Mutating a minibinder against a GNAT family N-acetyltransferase

The target is a GNAT family N-acetyltransferase from Bacteroidota: MKIIEVKKEEISVIKKLAYTIWPDTYKEILSVEQIEYMLNLFYNEEALLKQMKKQNFLLLEEKDQFIGFASYEINSKIKKTKLHKIYILPNLQGRGLGRFLLNEIIKRAQEANNLHLFLNVNKYNNALHFYKKIGFQVIADEVIPIGNNYVMDDFVLEKKID

The starting binder is: MSERARAERIDAFLAELMGVIRETKTREEARRVYREAMRLAARQLGLTPAEFERAYQEFLIDYGRDPPPGF

Modelled complex:
């Protein structure tokens, strides 16, 4: 397994993975219409290039195949890293691959002297249980409009990584 | 007003809006705040609904309101 830092030339790989993963991840939480709207909003190439200006993107590769991705932002708040994205192909979940990626991001955040890692997770996403198990705590909830009358119902989770 | 000054005013408006949205507790409140912001943006910034929605979407991408992570 390799973790690869993403360059502009690899943005289409991120988009392809997101379009493969999102329908499975969100099928019981979001409508097909909202899934399509959000993929078009956040995962078009222009939007991804804009996000890369502040976020570090990572690809997970196994046996010459890209199988997952993540992105994070060091000092999104004073000495706090935000985990923006972390996704593994559905057929490869349950092998600790998400944790492997997350541990690398924690290490990078620690090396940058950040003291916390925080993230938003949909209130109904099963990943919430995983994050709580590994030391994240709910510190807030947010209801965020994203246009077209769609909203995001999130918990904000935070973990000390000092 | 220069294009840069207008962009800065739009950015400031959207940053303030995000602060108000973070204090909402329900979907209905969040949607109401968004609709009122669209009307205010028209009056204060001269933005059409489409221009407001594009500016908000671009701000949301920058501000880190990405979809929640999934495993």
């Amino acid at each position: 397994m390799k973790i690869i830092e993403v360059k502009k030339e690899e943005i289409s790989v991120i988009k392809k993975l997101a379009y493969t993963i999102w329908p499975d991840t969100y099928k019981e939480i979001l409508s097909v219409e909202q899934i399509e709207y959000m993929l078009n909003l956040f995962y078009n190439e222009e939007a991804l290039l804009k996000q890369m200006k502040k976020q570090n993107f990572l690809l997970l590769e196994e046996k010459d195949q890209f199988i997952g991705f993540a992105s994070y932002e060091i000092n999104s708040k004073i000495k706090k890293t935000k985990l923006h994205k972390i996704y593994i192909l559905p057929n490869l979940q349950g092998r600790g691959l998400g944790r492997f990626l997350l541990n690398e991001i924690i290490k990078r955040a620690q090396e940058a002297n950040n003291l916390h890692l925080f993230l938003n997770v949909n209130k109904y996403n099963n990943a919430l249980h995983f994050y709580k198990k590994i030391g994240f705590q709910v510190i807030a909830d947010e209801v965020i409009p994203i246009g077209n009358n769609y909203v995001m119902d999130d918990f904000v989770l935070e973990k000390k990584i000092d | 007003m220069s294009e840069r000054a207008r962009a800065e005013r739009i950015d400031a408006f959207l940053a303030e809006l995000m602060g108000v949205i973070r204090e909402t507790k329900t979907r209905e409140e969040a949607r109401r705040v968004y609709r009122e912001a669209m009307r205010l943006a028209a009056r204060q910034l001269g933005l059409t609904p489409a221009e407001f929605e594009r500016a908000y979407q671009e701000f949301l991408i920058d501000y880190g309101r990405d979809p929640p992570p999934g495993f």

Every structure and change in binding described here is predicted, not measured.

Problem: Binder Pro69 and Phe71 both touch target Ile86, and Phe71 also meets target Gly98, Phe130 and Tyr131. What is the verdict on P69T with F71Y?

Solution: Favorable: predicted binding is stronger, and this becomes the reference, the design that subsequent mutations build on. Thr69 makes backbone hydrogen bonds with target Ile86 and Tyr87, and Tyr71 bonds to target Gln93. Replacing proline frees a backbone NH, which may help, but neither mutation is tested alone.

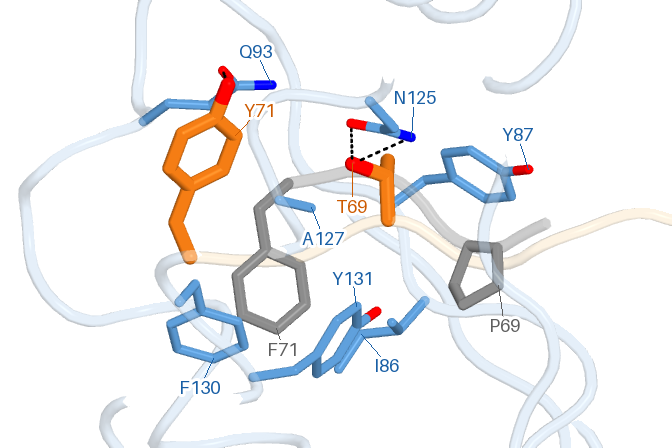
P69T and F71Y, old side chains gray and new orange, with target Ile86, Tyr87 and Gln93 in blue. Each close-up shows one of several predicted models, with close polar atoms joined by dashes; the text follows the consensus of the predictions, so the two can differ.

Problem: Binder Arg65 rests against target Ile144. Would R65V strengthen the grip?

Solution: Yes, the modelled grip strengthens, and Val65 joins the reference. It only grazes target Phe42, Ile144 and Met152, but these nonpolar surroundings may suit a small hydrophobic residue better than a long, charged one.

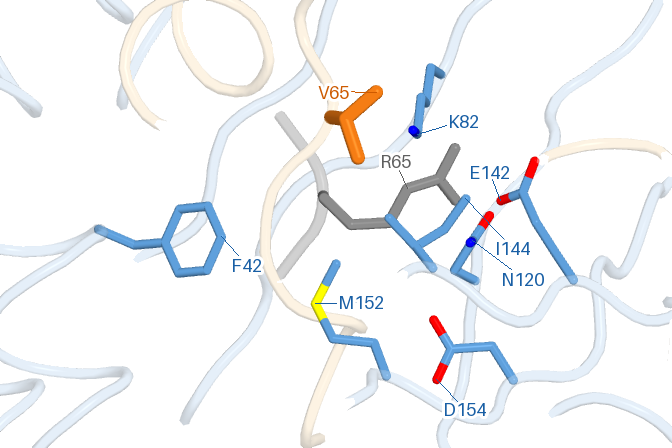
R65V with target Phe42, Ile144 and Met152.

Problem: Binder Arg27 forms a salt bridge with target Asp153, while binder Thr69 now contacts target Leu83, Ile86, Asn120 and Tyr131. Could you say whether R27P with T69A is favorable?

Solution: Neutral in prediction, so the reference stays. Pro27 lies against target Val143, Val151 and Asp153, and Ala69 keeps only the backbone bond to target Asn120. That bond may matter more than threonine's hydroxyl.

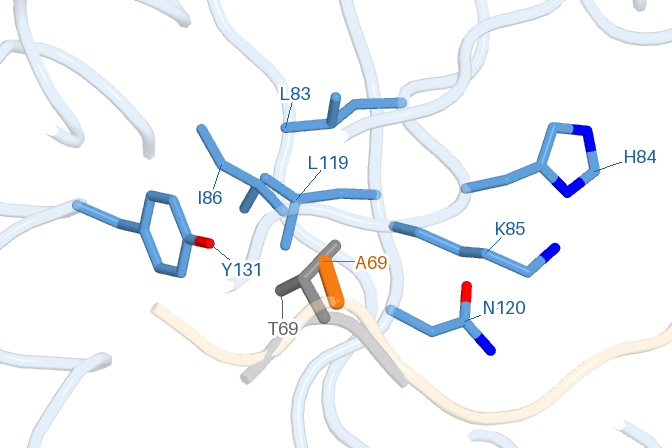
T69A with target Leu83, Ile86, Asn120 and Tyr131.

Problem: Binder Asp66 touches target Phe42, hydrogen bonds to Gln55 and His84, and pairs with Lys85. Up, down or flat: where does D66N take binding?

Solution: Down, by prediction, and the mutation is dropped. Asn66 bonds to target His84 and Lys85 but loses the salt bridge. Since the two side chains are similar in size, the missing charge is the likely cause.

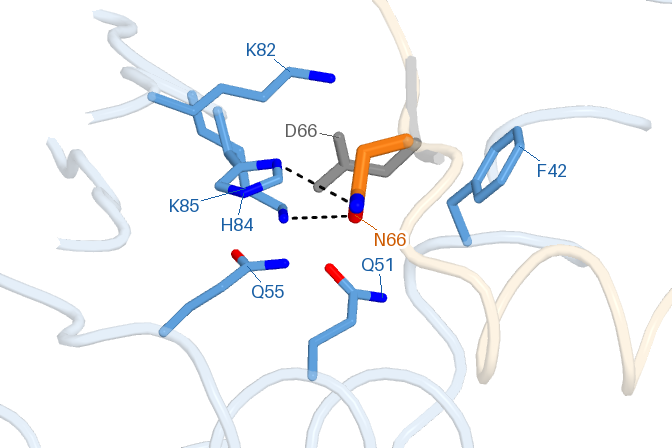
D66N with target Gln55, His84 and Lys85.

Problem: Binder Tyr34 covers target Pro145 and Gly147, binder Glu58 brushes target Lys50, and binder Asp66 pairs with target Lys85. Does the Y34Q, E58R, D66A variant hold on as well?

Solution: No, it is predicted to hold far less well. Gln34 keeps only target Pro145, Arg58 finds no lasting partner, and Ala66 keeps only target His84. The lost bridge to Lys85 probably contributes.

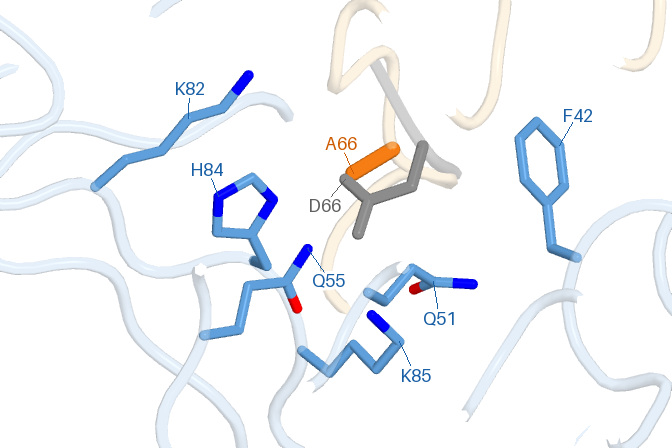
D66A with target Phe42, His84 and Lys85.

Problem: The reference still has Glu58, in faint contact with target Lys50. What is the verdict on E58Q?

Solution: Indifferent: no real computed change, and the reference stands. Gln58 hydrogen bonds to target Lys50, which also gains a salt bridge with binder Asp62. Extra contacts need not bring a benefit.

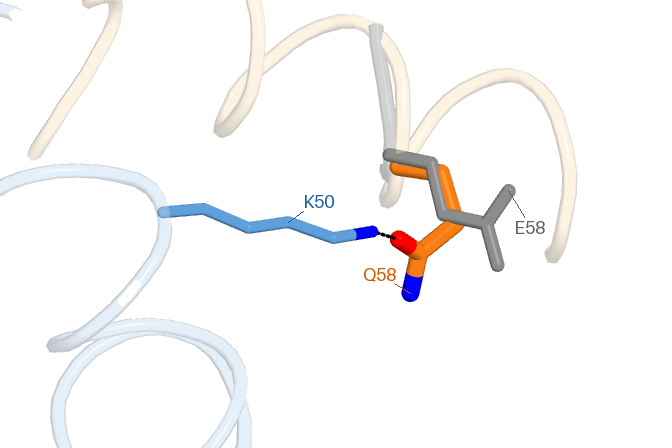
E58Q with target Lys50.

Problem: Binder Tyr34 and Glu53 both meet target Gly147, and Glu53 bonds to the backbone of target Asn148. Binder Asp62 bonds through its backbone to target Lys54. Would Y34V, E53Q and D62G tighten the grip?

Solution: No, the predicted grip weakens greatly. Val34 retains target Pro145, but Gln53 and Gly62 make no stable contact. Losing hold around target Gly147 may hurt, and glycine may loosen the binder's third helix.

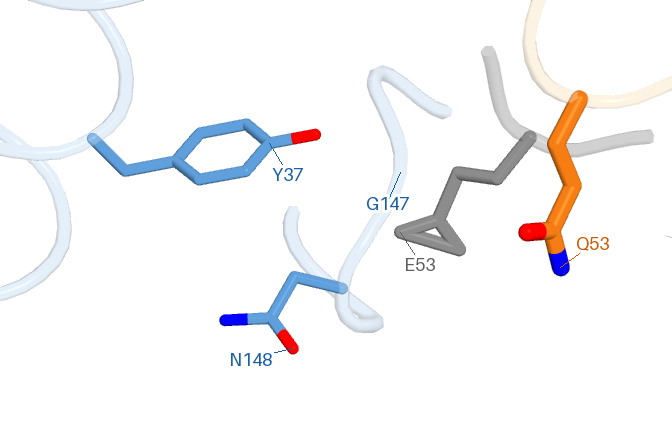
E53Q with target Tyr37, Gly147 and Asn148.

Problem: Binder Arg35 has no consistent target partner, and binder Gly70 shares a backbone bond with target Ile86. Is R35L with G70W a favorable change?

Solution: No, it is computed to be unfavorable. Leu35 remains unengaged, while Trp70 keeps the bond and adds target Tyr87. Binder Pro68 loses target Asp154, so the bulky ring may displace the binder's tail, though R35L could also matter.

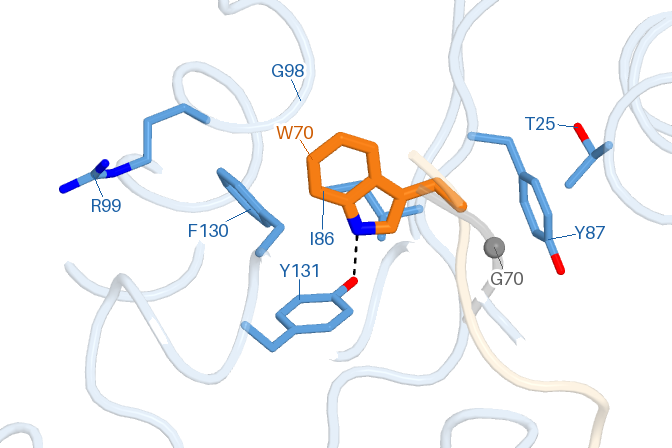
G70W with target Ile86 and Tyr87.

Problem: Binder Arg31, Tyr56 and Thr69 bond to the target backbone at Asn149, Pro145 and Asn120, respectively. Up, down or flat for R31H, Y56M and T69K?

Solution: Far down, in the prediction. His31 and Met56 lose their hydrogen bonds, while Lys69 makes new contacts along target Leu83 to Ile86. The losses may outweigh those gains, or lysine may itself fit poorly.

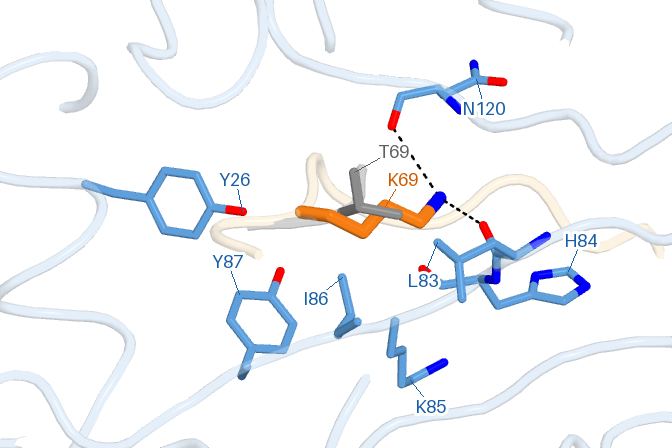
T69K with target Leu83, His84, Ile86 and Asn120.

Problem: Binder Arg27 meets target Asp153, binder Thr69 meets target Asn120, and binder Tyr71 now lies on target Gly98 and Phe130. Does the R27P, T69A, Y71F variant hold on as well?

Solution: Yes, about as well by prediction, leaving the reference unchanged. Pro27 and Ala69 behave as before, and Phe71 adds packing against target Ile86 and Ala127. The tyrosine hydroxyl seems dispensable here.

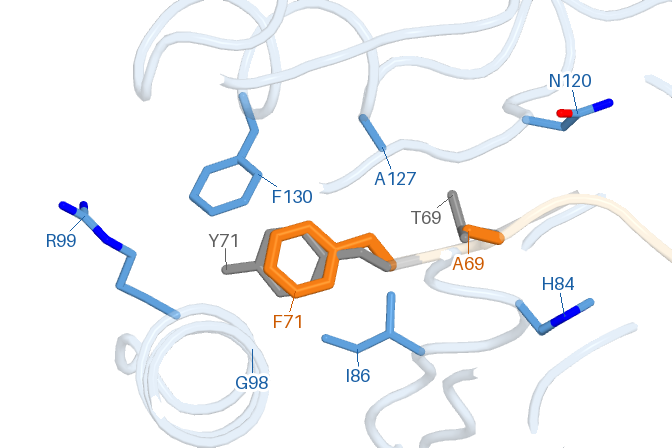
T69A and Y71F with target Ile86, Asn120 and Phe130.

Problem: Binder Gln57 bonds to target Tyr37 and Ile146, binder Pro67 sits against target Trp22 and Phe42, and binder Thr69 holds target Asn120. What is the verdict on Q57F, P67L and T69V?

Solution: Unfavorable: weaker predicted binding. Phe57 packs without hydrogen bonding, Leu67 shifts to target Met152, and Val69 moves to target Thr25 and Tyr87. The tail appears to settle into a less suitable position.

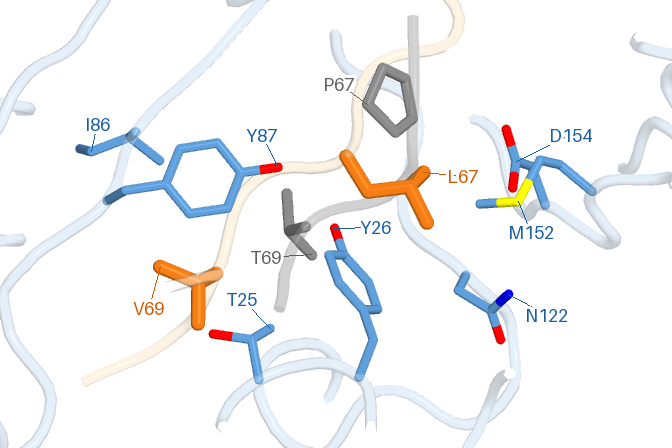
T69V and P67L with target Thr25, Tyr87 and Met152, the old binder overlaid on the new pose.

Problem: Binder Ile21 touches target Ile144 and Pro145, and binder Pro68 nestles among target Asn120, Val121, Asn122 and Asp154. Would I21Y with P68D strengthen the grip?

Solution: No, the modelled grip is much weaker. Tyr21 loses target Ile144, and Asp68 puts a negative charge beside target Asp154. Repulsion is plausibly part of the cost.

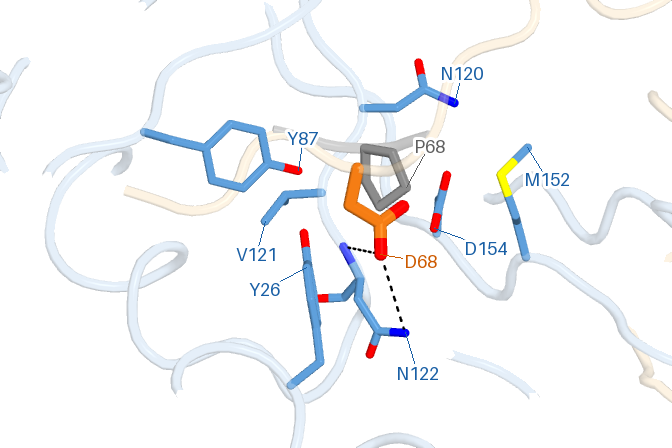
P68D with target Val121, Asn122 and Asp154.

Problem: Binder Val20 and Ala50 lack lasting target contacts, and binder Glu58 skims target Lys50. Could you say whether V20L, A50E and E58Q are favorable together?

Solution: Yes, predicted binding improves, and all three enter the reference. Gln58 bonds to and leans on target Lys50, while Leu20 and Glu50 remain unengaged. Since E58Q alone is neutral, the contacts do not readily explain the gain.

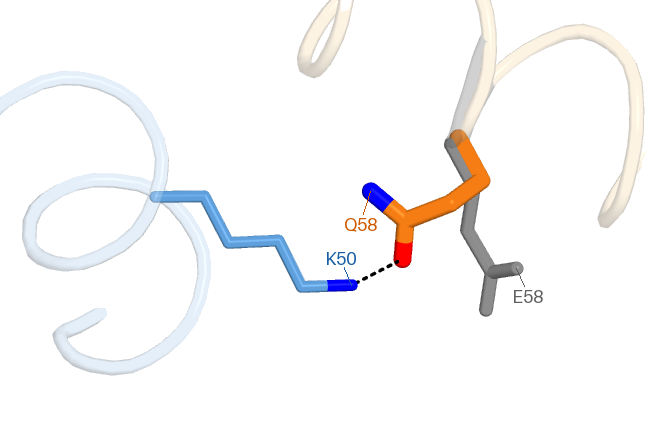
E58Q beside target Lys50.

Problem: Binder Ala30 touches target Val143 and Pro145, and binder Asp66 still pairs with target Lys85. Up, down or flat for A30T with D66L?

Solution: Sharply down, as computed. Thr30 keeps the same partners, but Leu66 merely rests on target Phe42 and Gln51. Losing aspartate's salt bridge and hydrogen bonds is again a likely contributor.

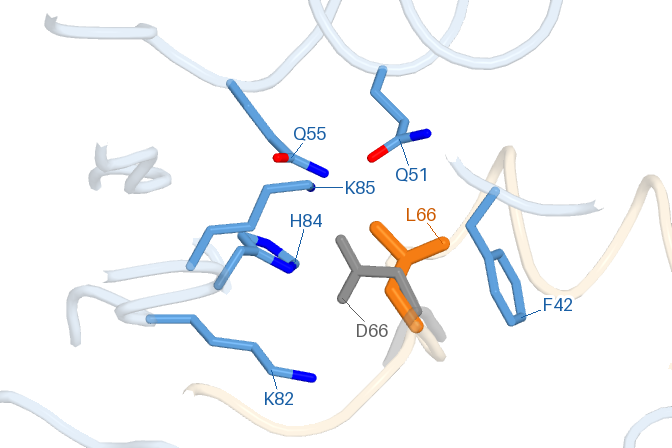
D66L with target Phe42, Gln51 and Lys85.

Problem: Binder Arg27 lies on target Val151 and bridges to target Asp153. With R27P alone, does the binder hold on as well?

Solution: Yes, about as well in the model, and the reference keeps arginine. Pro27 loses the salt bridge but adds target Val143, so nonpolar contact may compensate.

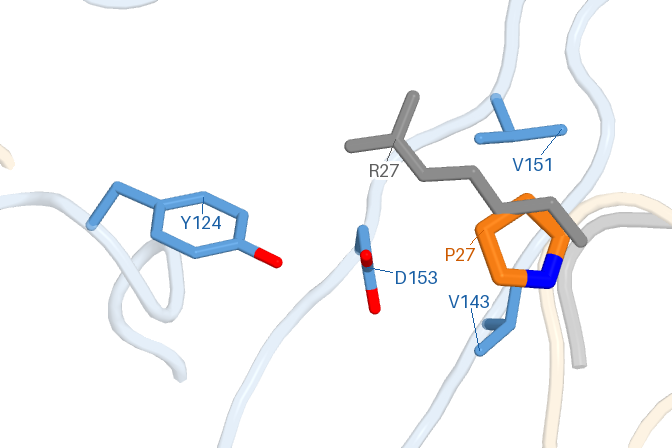
R27P with target Val143, Val151 and Asp153.

Problem: Binder Glu53 bonds to target Asn148, binder Gly64 bonds through its backbone to target Lys82, and binder Tyr71 touches target Gly98 and Phe130. What is the verdict on E53H, G64E and Y71I?

Solution: Unfavorable: predicted binding weakens. His53 touches target Tyr37 and Gly147, and Glu64 meets target Lys54 but nears the negative target Glu73. Both old hydrogen bonds disappear, and Ile71 loses target Gly98. Any of these changes could contribute.

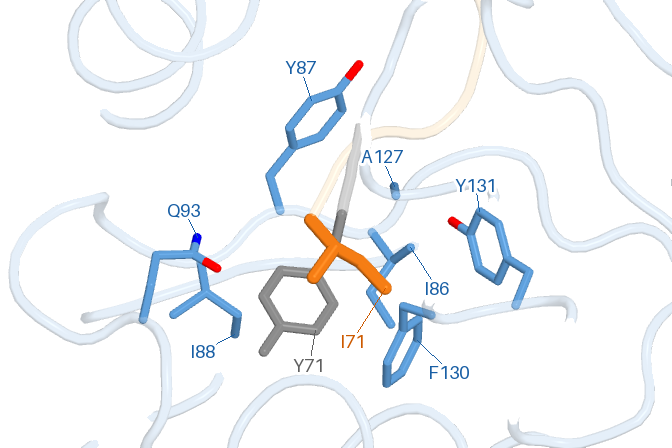
Y71I with target Ile86 and Phe130.

The best design carries V20L, A50E, E58Q, R65V, P69T and F71Y. Its interface is confidently modelled, and it is predicted to bind far better than the start: MSERARAERIDAFLAELMGLIRETKTREEARRVYREAMRLAARQLGLTPEEFERAYQQFLIDYGVDPPTGY

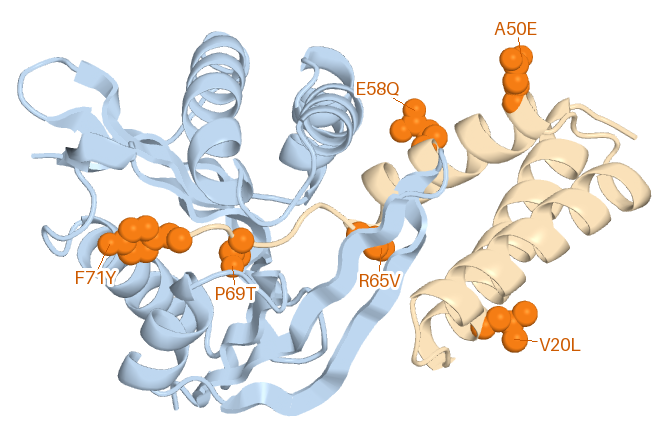
The final complex, target pale blue and binder pale orange, with side chains changed from the start as orange spheres.

What, then, does this target want? In the binder's tail, the clearest predictions favor a negative Asp66 beside target Lys85, and a small nonpolar Val65 over arginine near target Ile144. Combined mutations suggest keeping binder Pro67, Pro68 and Gly70, threonine or alanine at 69 for backbone bonding to target Asn120, and an aromatic ring at 71 against target Phe130.

In the helices, the predictions tentatively favor binder Ile21 and Tyr34 for packing on target Pro145, and binder Arg31, Glu53, Tyr56 and Gln57 for hydrogen bonds to the target backbone from Pro145 to Asn149. Binder Leu20, Glu50 and Gln58 help as a group, and position 27 accepts arginine or proline. The predictions disfavor designs that neutralize binder Asp66, add bulk at 67 to 70, shed those helix hydrogen bonds, or place an acid beside target Asp154.